The target was a RING-type E3 ubiquitin transferase from Enterobacteriaceae, possibly a single domain of it.

Target sequence: MSLEYINVSDNHLFALPELPASLEYINVSDNHLSVLPRLPMSLELLDAARNALEVIPDFPERDDHIIRIFWLNQNRITAIPESILGLSSDSVVNLRENQLSPRIMQTLLQQTAQPDYHGPRIYFSMSDGQQNTLHRPLADAVTAWFPENKQSDVSQIWHAFEHEEHANTFSAFLDRLSDTVSARNTSGFREQVAAWLGKLSASAELRQQSFAIAADAN

Starting minibinder sequence: MSEEEKKKERLRELVKRFLEEIKEKYGGKKVYSFIIEFLEEEVEDFLEAVDKGENPYKAFAEFFGYALDIVENFPGAEDILFTILFEALSN

Predicted structure:
């Protein structure tokens, strides 16, 4: 019998022992880890979110047929090793809310946009964290979803709602939504969000429910 | 049925539909079975919260936040989650 599954999330761990070679899933989220041990080649899902990791372990060999999902969000990671860029194209590496410099983020955007790129989908925040989203007026966050020829009218309407409870949190939620893969790569998604925002402008009840849900989602 | 009970039932149907659609789209690969198990736990927590009398929109907001953290990096799954959000908030 081989150990394939480990969950030790939400503990006060500062270190992990050597991981079983057969391990397929590990959840170490919500700990105090600054380093991970060597990851076994069988590993398919790693949840290491909300730790203090500064580096991602190398993955010395790859198999283009294995889908790997690495949740590394909310750490202190500053760079991505080349071995991680060699994961399969269906693999996912979540690096939102880390310490990637703007230069490194731009380099990743250029690398992952190349036509011959066949590595994983890598997610990171283009903003400097919560400060930009917390100070952005609601009307500005909303109008970014609309075509240029409608933005003046939309801005004027949404300025009226900037005093409403949770308006700042909703603005931050919209900015989080703009960072999603669907917002970046799915052509119909912008129209769907814009239509939803139009409904919110027409109904105070729907708007207030939406603001409250967005506040609780963060 | 009262308006409050109609809203509860609608939210239950949306959350269950979300899970059914995720299973249909992602149920063919082993790695996604872990994702589906996480989402099943969040759906169960939501249903339990509503059954215990918690405010259904507050319970939905907590469900949505956890579910979004799980599916944020999967374009097809994000779309399914946002669809039920838009339906929950449209009526």
């Amino acid at each position: 019998m081989s150990l394939e599954y480990i969950n030790v999330s939400d503990n006060h761990l500062f270190a992990l022992p050597e991981l079983p070679a057969s391990l397929e899933y590990i959840n170490v989220s919500d700990n105090h880890l600054s380093v991970l041990p060597r990851l076994p080649m069988s590993l398919e899902l790693l949840d290491a979110a909300r730790n203090a990791l500064e580096v991602i372990p190398d993955f010395p060999e790859r198999d283009d047929h294995i889908i790997r999902i690495f949740w590394l969000n909310q750490n202190r990671i500053t760079a991505i090793p080349e071995s991680i860029l060699g994961l399969s194209s269906d693999s996912v590496v979540n690096l939102r809310e880390n310490q990637l410099s703007p230069r490194i983020m731009q380099t990743l955007l250029q690398q992952t946009a190349q036509p011959d790129y066949h590595g994983p989908r890598i997610y990171f925040s283009m903003s400097d964290g919560q400060q930009n989203t917390l100070h952005r007026p609601l009307a500005d966050a909303v109008t970014a979803w609309f075509p240029e020829n409608k933005q003046s009218d939309v801005s004027q309407i949404w300025h009226a709602f900037e005093h409403e409870e949770h308006a700042n949190t909703f603005s931050a939620f919209l900015d989080r939504l703009s960072d999603t893969v669907s917002a970046r790569n799915t052509s119909g998604f912008r129209e769907q969000v814009a239509a939803w925002l139009g409904k919110l402008s027409a109904s105070a009840e729907l708007r207030q429910q939406s603001f409250a849900i967005a506040a609780d989602a963060n | 049925m009262s308006e409050e009970e109609k809203k509860k039932e609608r939210l239950r149907e949306l959350v269950k539909r979300f899970l059914e659609e995720i299973k249909e789209k992602y149920g063919g690969k082993k790695v996604y079975s872990f994702i589906i198990e996480f989402l099943e736990e969040e759906v169960e927590d939501f249903l339990e919260a509503v059954d215990k009398g918690e405010n259904p929109y507050k319970a939905f907001a907590e469900f949505f936040g956890y579910a979004l953290d799980i599916v944020e990096n999967f374009p097809g799954a994000e779309d399914i989650l946002f669809t039920i959000l838009f339906e929950a908030l449209s009526n």

All structures and binding effects described here were predicted by computation, and none was measured in a laboratory.

The first candidate combined F74S, in a binder loop, with T83S, in helix 4, and ranked level with the starting design. Both side chains became smaller, but neither design could be placed reliably on the target, so no contacts explained the result. The starting design remained the baseline, the best design so far and the one on which the next edits were made.

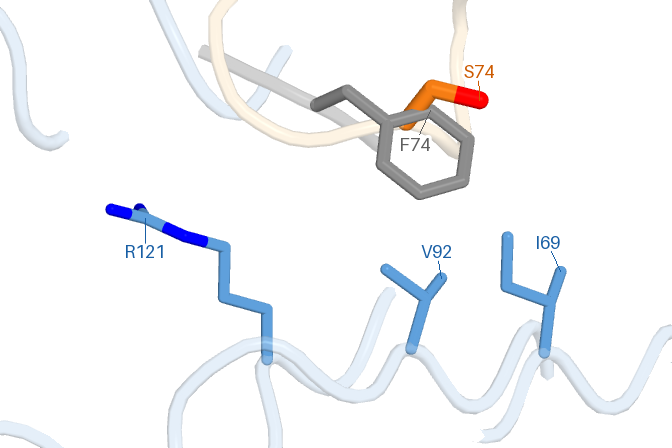
F74S is shown near target I69, V92 and R121, with the old side chain gray, the new one orange and target residues blue. Throughout, dashed lines are the polar contacts of just the one model drawn; some don't hold up in repeat predictions, and the text doesn't count them.

Y57F and F64P, both in helix 3, ranked lower and were discarded. The binding position was again uncertain. Proline lacks the backbone NH that a helix needs, so it may have distorted helix 3, although its effect could not be separated from the loss of the tyrosine hydroxyl.

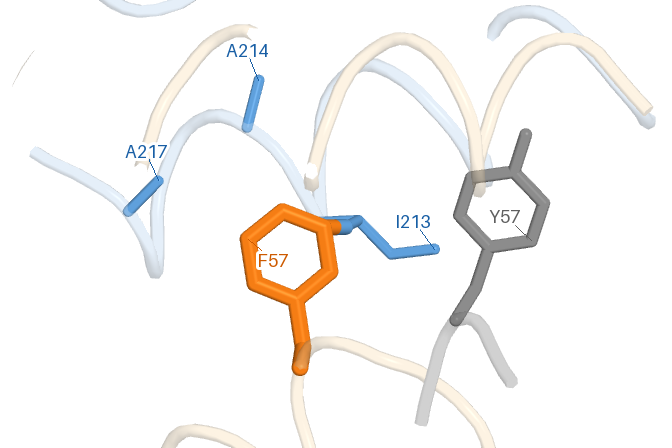
Y57F is shown near target I213, A214 and A217, with the old binder laid onto the new pose.

F82L, in helix 4, made no appreciable difference to the prediction and was not kept. Where the baseline had no dependable placement, the new leucine grazed target L177. So light a hydrophobic contact was apparently not enough to matter.

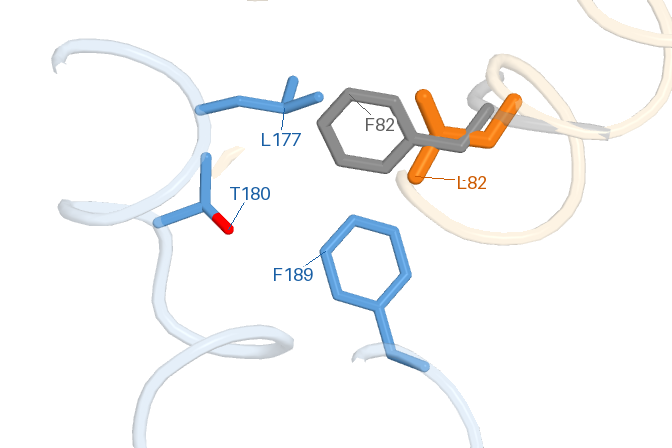
F82L is shown with target L177, T180 and F189.

L68E, in helix 3, also left the ranking about where it was. The glutamate formed a salt bridge with target R176, a contact that could not be compared with any in the uncertain baseline. The charges were complementary, but the pairing brought no overall gain, and leucine stayed.

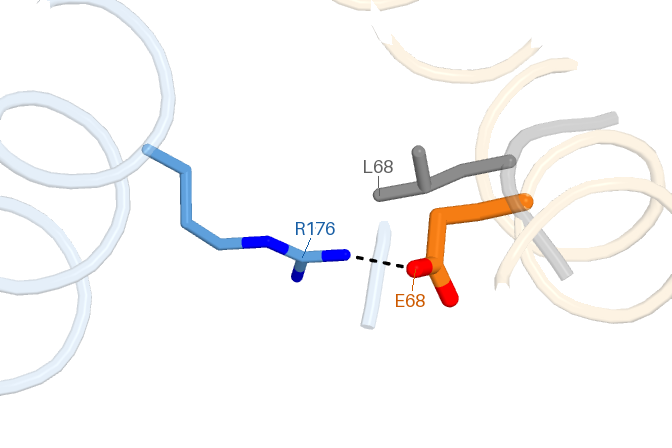
L68E is shown with target R176.

The calculation was indifferent to F60L with N73R, which shrank one side chain of helix 3 and gave another length and positive charge. The candidate had no convincing binding position from which to read contacts, and it was set aside.

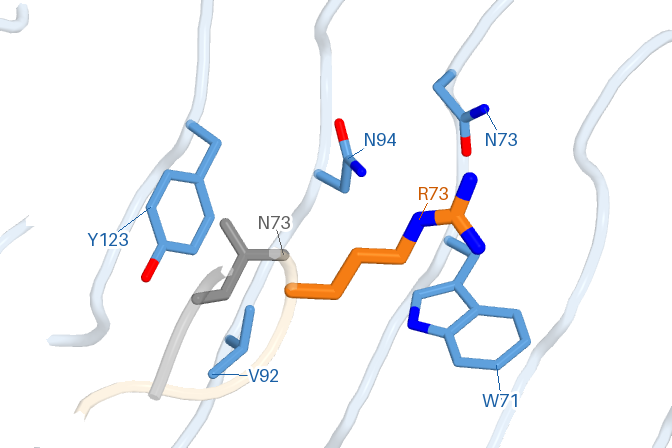
Binder edit N73R is shown near target W71, N73, V92, N94 and Y123.

With A61G in helix 3 and F82M in helix 4, the modelled interaction got stronger. In place of the earlier uncertain arrangement, M82 nestled against target L177, T180 and F189, while G61 lay lightly against target I213, D216 and A217. Flexible methionine may have fitted the largely hydrophobic patch, and glycine may have let helix 3 approach more closely. Neither edit was tested alone, and both entered the new baseline.

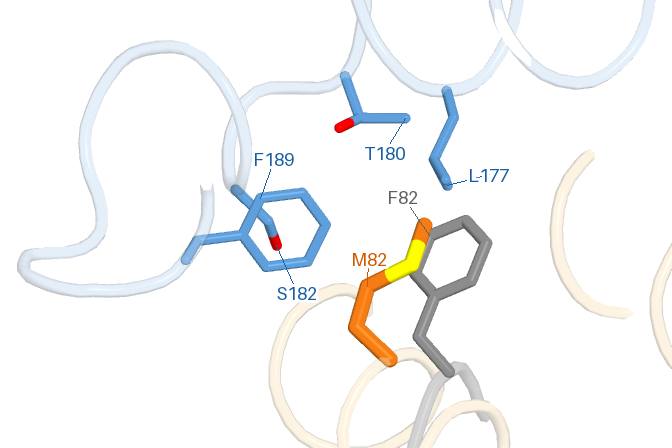
F82M is shown with target L177, T180, S182 and F189.

G61W produced a large predicted loss. Glycine had sat just within reach of target I213, D216 and A217, whereas with tryptophan the binder no longer had a reliable placement. The bulky indole probably found no room between helix 3 and the target helix, and glycine was retained.

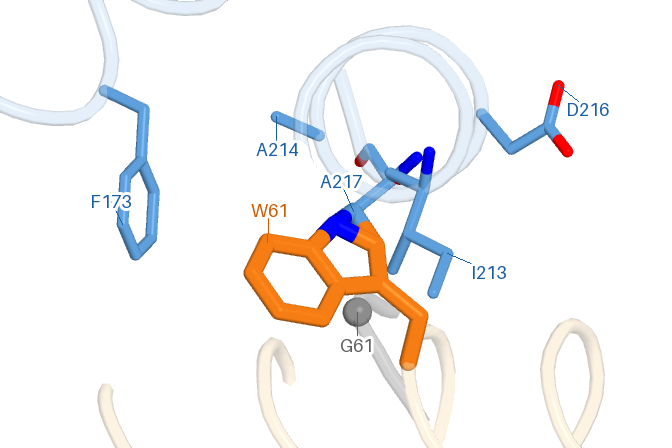
G61W is shown near target F173, I213, A214, D216 and A217.

K7R, in helix 1, was neutral in the calculation and was not adopted. Lysine had brushed target E205 and Q209, and arginine brushed only E205. Elsewhere, binder N73 gained a hydrogen bond to target N94. Exchanging one positive side chain for another at the edge of the interface seemed to matter little.

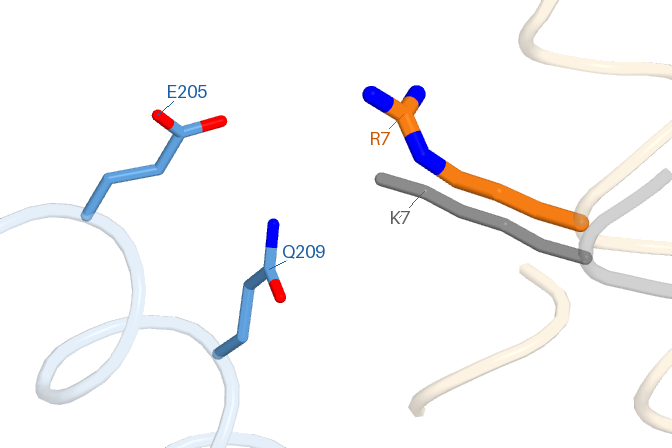
K7R is shown with target E205 and Q209.

The predicted effect of D69E with E72Q, both in helix 3, was negative. Binder D69 had formed a salt bridge with target R176, and E72 had paired with both R96 and R176. Afterwards, E69 only skimmed target N73, and Q72 made slight contact with target N94, R96 and R176. The salt bridge from binder K58 to target D216 also disappeared. Lengthening one acid and neutralizing the other probably spoiled the match to the arginines, though the share of each edit was unknown. Both were dropped.

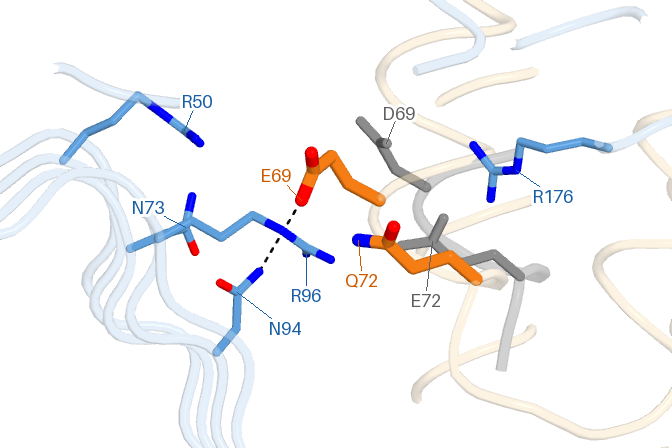
Binder edits E72Q and D69E are shown with target R50, N73, N94, R96 and R176.

N73S, in helix 3, ranked far higher and became the baseline. Asparagine had rested on target V92, N94 and Y123, whereas serine lay against target I69 and hydrogen-bonded to W71. The change spread across the interface. Binder K29 and Y32 gained packing against target I67, and the backbone of G65 gained a hydrogen bond to target R176. Binder Y57 and F74 lost their packing against target I213 and I69, respectively, and E78 lost a hydrogen bond to the backbone of target S182. The shorter polar side chain plausibly allowed the binder to settle more favorably against the target's strands.

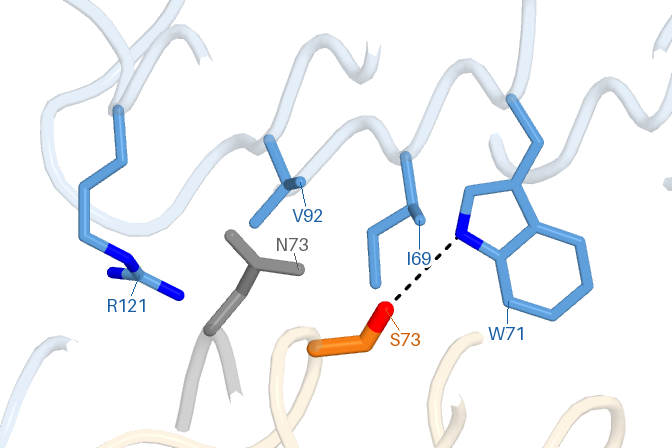
N73S is shown with target I69, W71, V92 and R121, with the old binder laid onto the new pose.

Y57K in helix 3, together with G76E in the following loop, was strongly disfavored by the calculation. Y57 had loosely contacted target Q209, I213 and D216, while K57 packed against Q209 alone. G76 had grazed target S182, but E76 found no lasting partner. Binder E72 and S73 gained hydrogen bonds to target N94, and E72 gained a salt bridge to R176. However, the backbone hydrogen bonds from binder G65 to target R176 and from E72 to target R121 were lost, as was the packing of L68 on target L177. Replacing a flexible loop glycine or adding charge near hydrophobic I213 could have shifted the binder. Neither edit was kept.

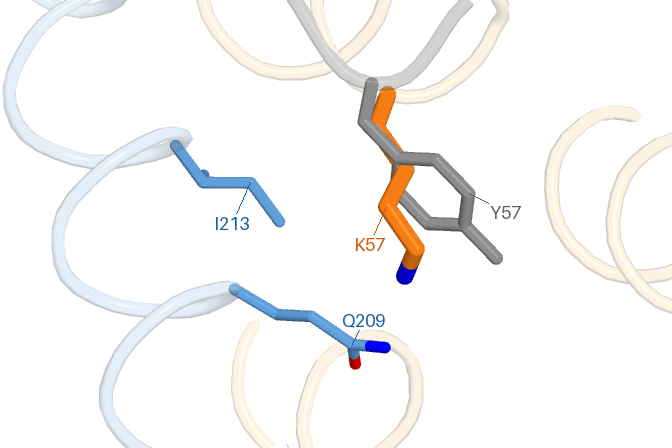
Y57K is shown with target Q209 and I213.

D79E, in helix 4, brought neither a predicted gain nor a loss. Aspartate had only approached target S182 and F189, whereas the longer glutamate packed against F189, and binder L85 gained packing on target I213. These added contacts did not translate into a higher rank, so the baseline stood.

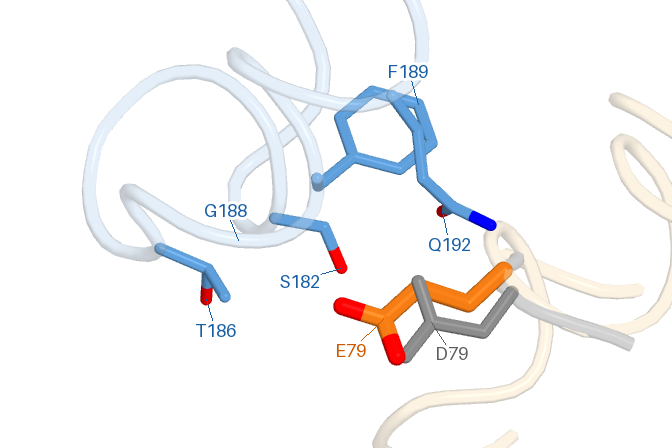
D79E is shown with target S182, T186, G188, F189 and Q192.

For F34R, in helix 2, the modelled interaction was essentially unchanged. Phenylalanine had lain against target E24, Y25 and L45, and arginine kept the latter two contacts, presumably through the nonpolar part of its side chain. Binder E78 also gained a hydrogen bond to target Y123. The position tolerated the charge, but phenylalanine remained.

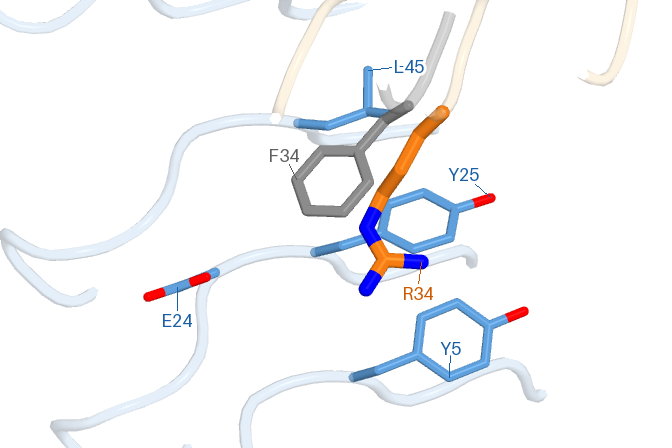
F34R is shown with target Y5, E24, Y25 and L45.

E62I in helix 3 and T83N in helix 4 gave a predicted gain, and both were carried forward. E62 had been in marginal contact with target D216, and I62 lightly touched D216 and A217. T83 had no persistent partner, while N83 just reached target Q192. Removing a negative charge beside D216 may have relieved repulsion, but these slight contacts did not establish the cause or which edit was responsible.

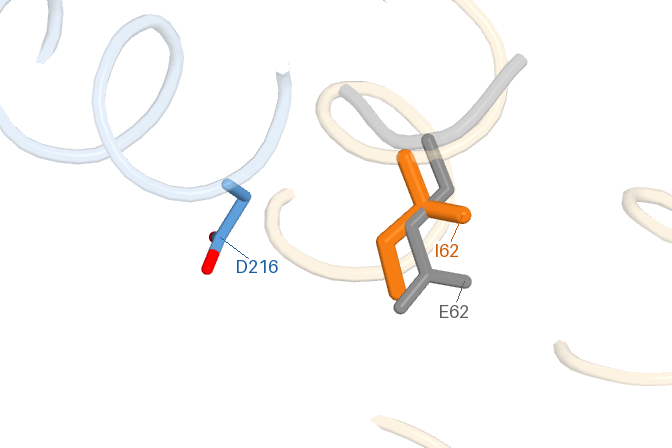
E62I is shown with target D216.

The modelled interaction got weaker with F38L in helix 2 and K58I in helix 3, and the pair was rejected. L38 packed against target W71, as phenylalanine had. I58 still lay against target D216 but could not form the salt bridge that lysine had made. That lost charge pair was the likelier explanation, although the smaller side chain at position 38 may have contributed.

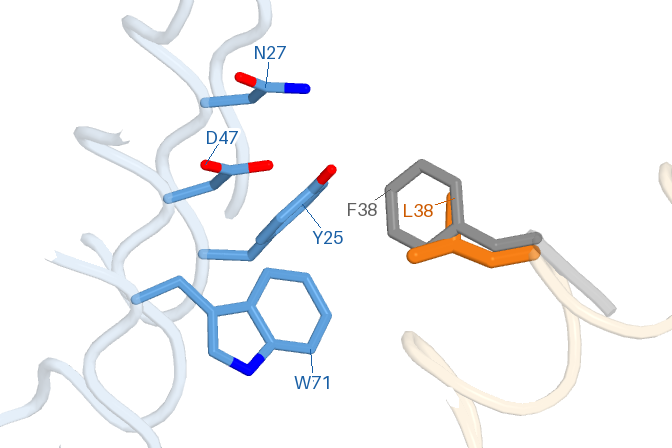
F38L is shown with target Y25, N27, D47 and W71.

F38Q with Y57L ranked alongside the baseline and did not replace it. Glutamine preserved the contact of binder position 38 with target W71, and L57 packed against target I213, which tyrosine had only brushed along with D216. Binder E78 gained a salt bridge to target R121, while I35 lost its packing on target L45. An aromatic ring thus seemed dispensable at position 38, unless the leucine compensated for its loss.

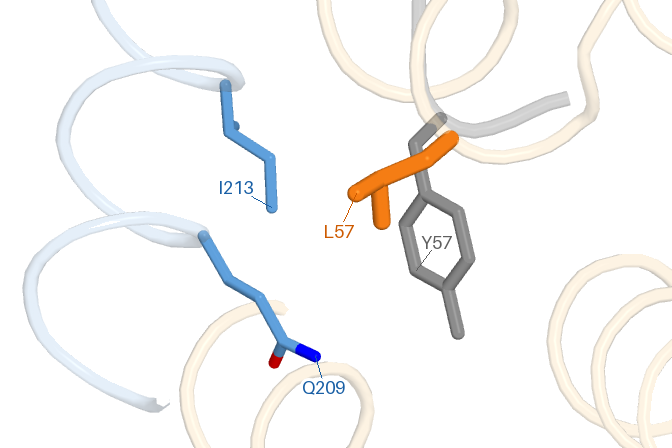
Y57L is shown with target Q209 and I213.

The best design overall carried A61G, E62I, N73S, F82M and T83N. It ranked far higher than the starting design, and its interface was predicted with confidence.

Final sequence: MSEEEKKKERLRELVKRFLEEIKEKYGGKKVYSFIIEFLEEEVEDFLEAVDKGENPYKAFGIFFGYALDIVESFPGAEDILMNILFEALSN

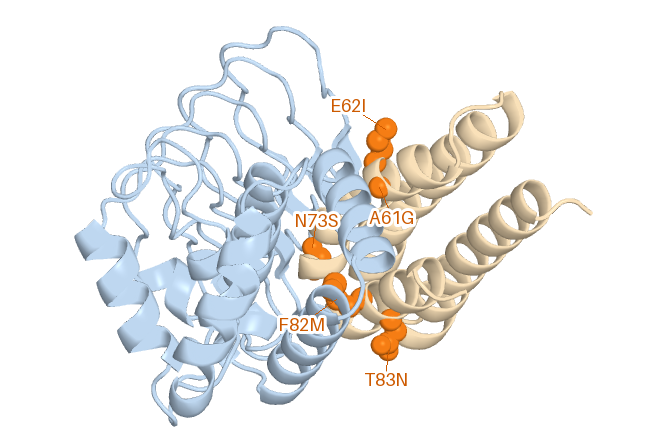
The whole final complex is shown with the target pale blue, the binder pale orange and the side chains that differ from the start as orange spheres.

The predictions favored a binder that covered two largely hydrophobic regions of this target. On the strand side, binder V31, Y32, F34, I35 and F38 lay across target Y5, Y25, L45, I67, I69 and W71, with some tolerance for long polar side chains at positions 34 and 38. On the helical side, binder F60, F64, L68, M82, L85, F86 and L89 supplied nonpolar bulk against target F173, L177, F189, W196, L206 and I213.

Around this packing, the favored design matched the target's charges. Binder D69 and E72 paired with target R176 and R96, K58 with target D216, and K30 with target E4 and E24. The clearest single preferences were for small side chains: serine at position 73, hydrogen-bonded to target W71, and glycine over tryptophan at position 61. The calculation argued against such bulk at 61 and, less decisively because the edits came in pairs, against proline within helix 3, disruption of the salt bridges at 58, 69 and 72, and new charges at 57 and 76.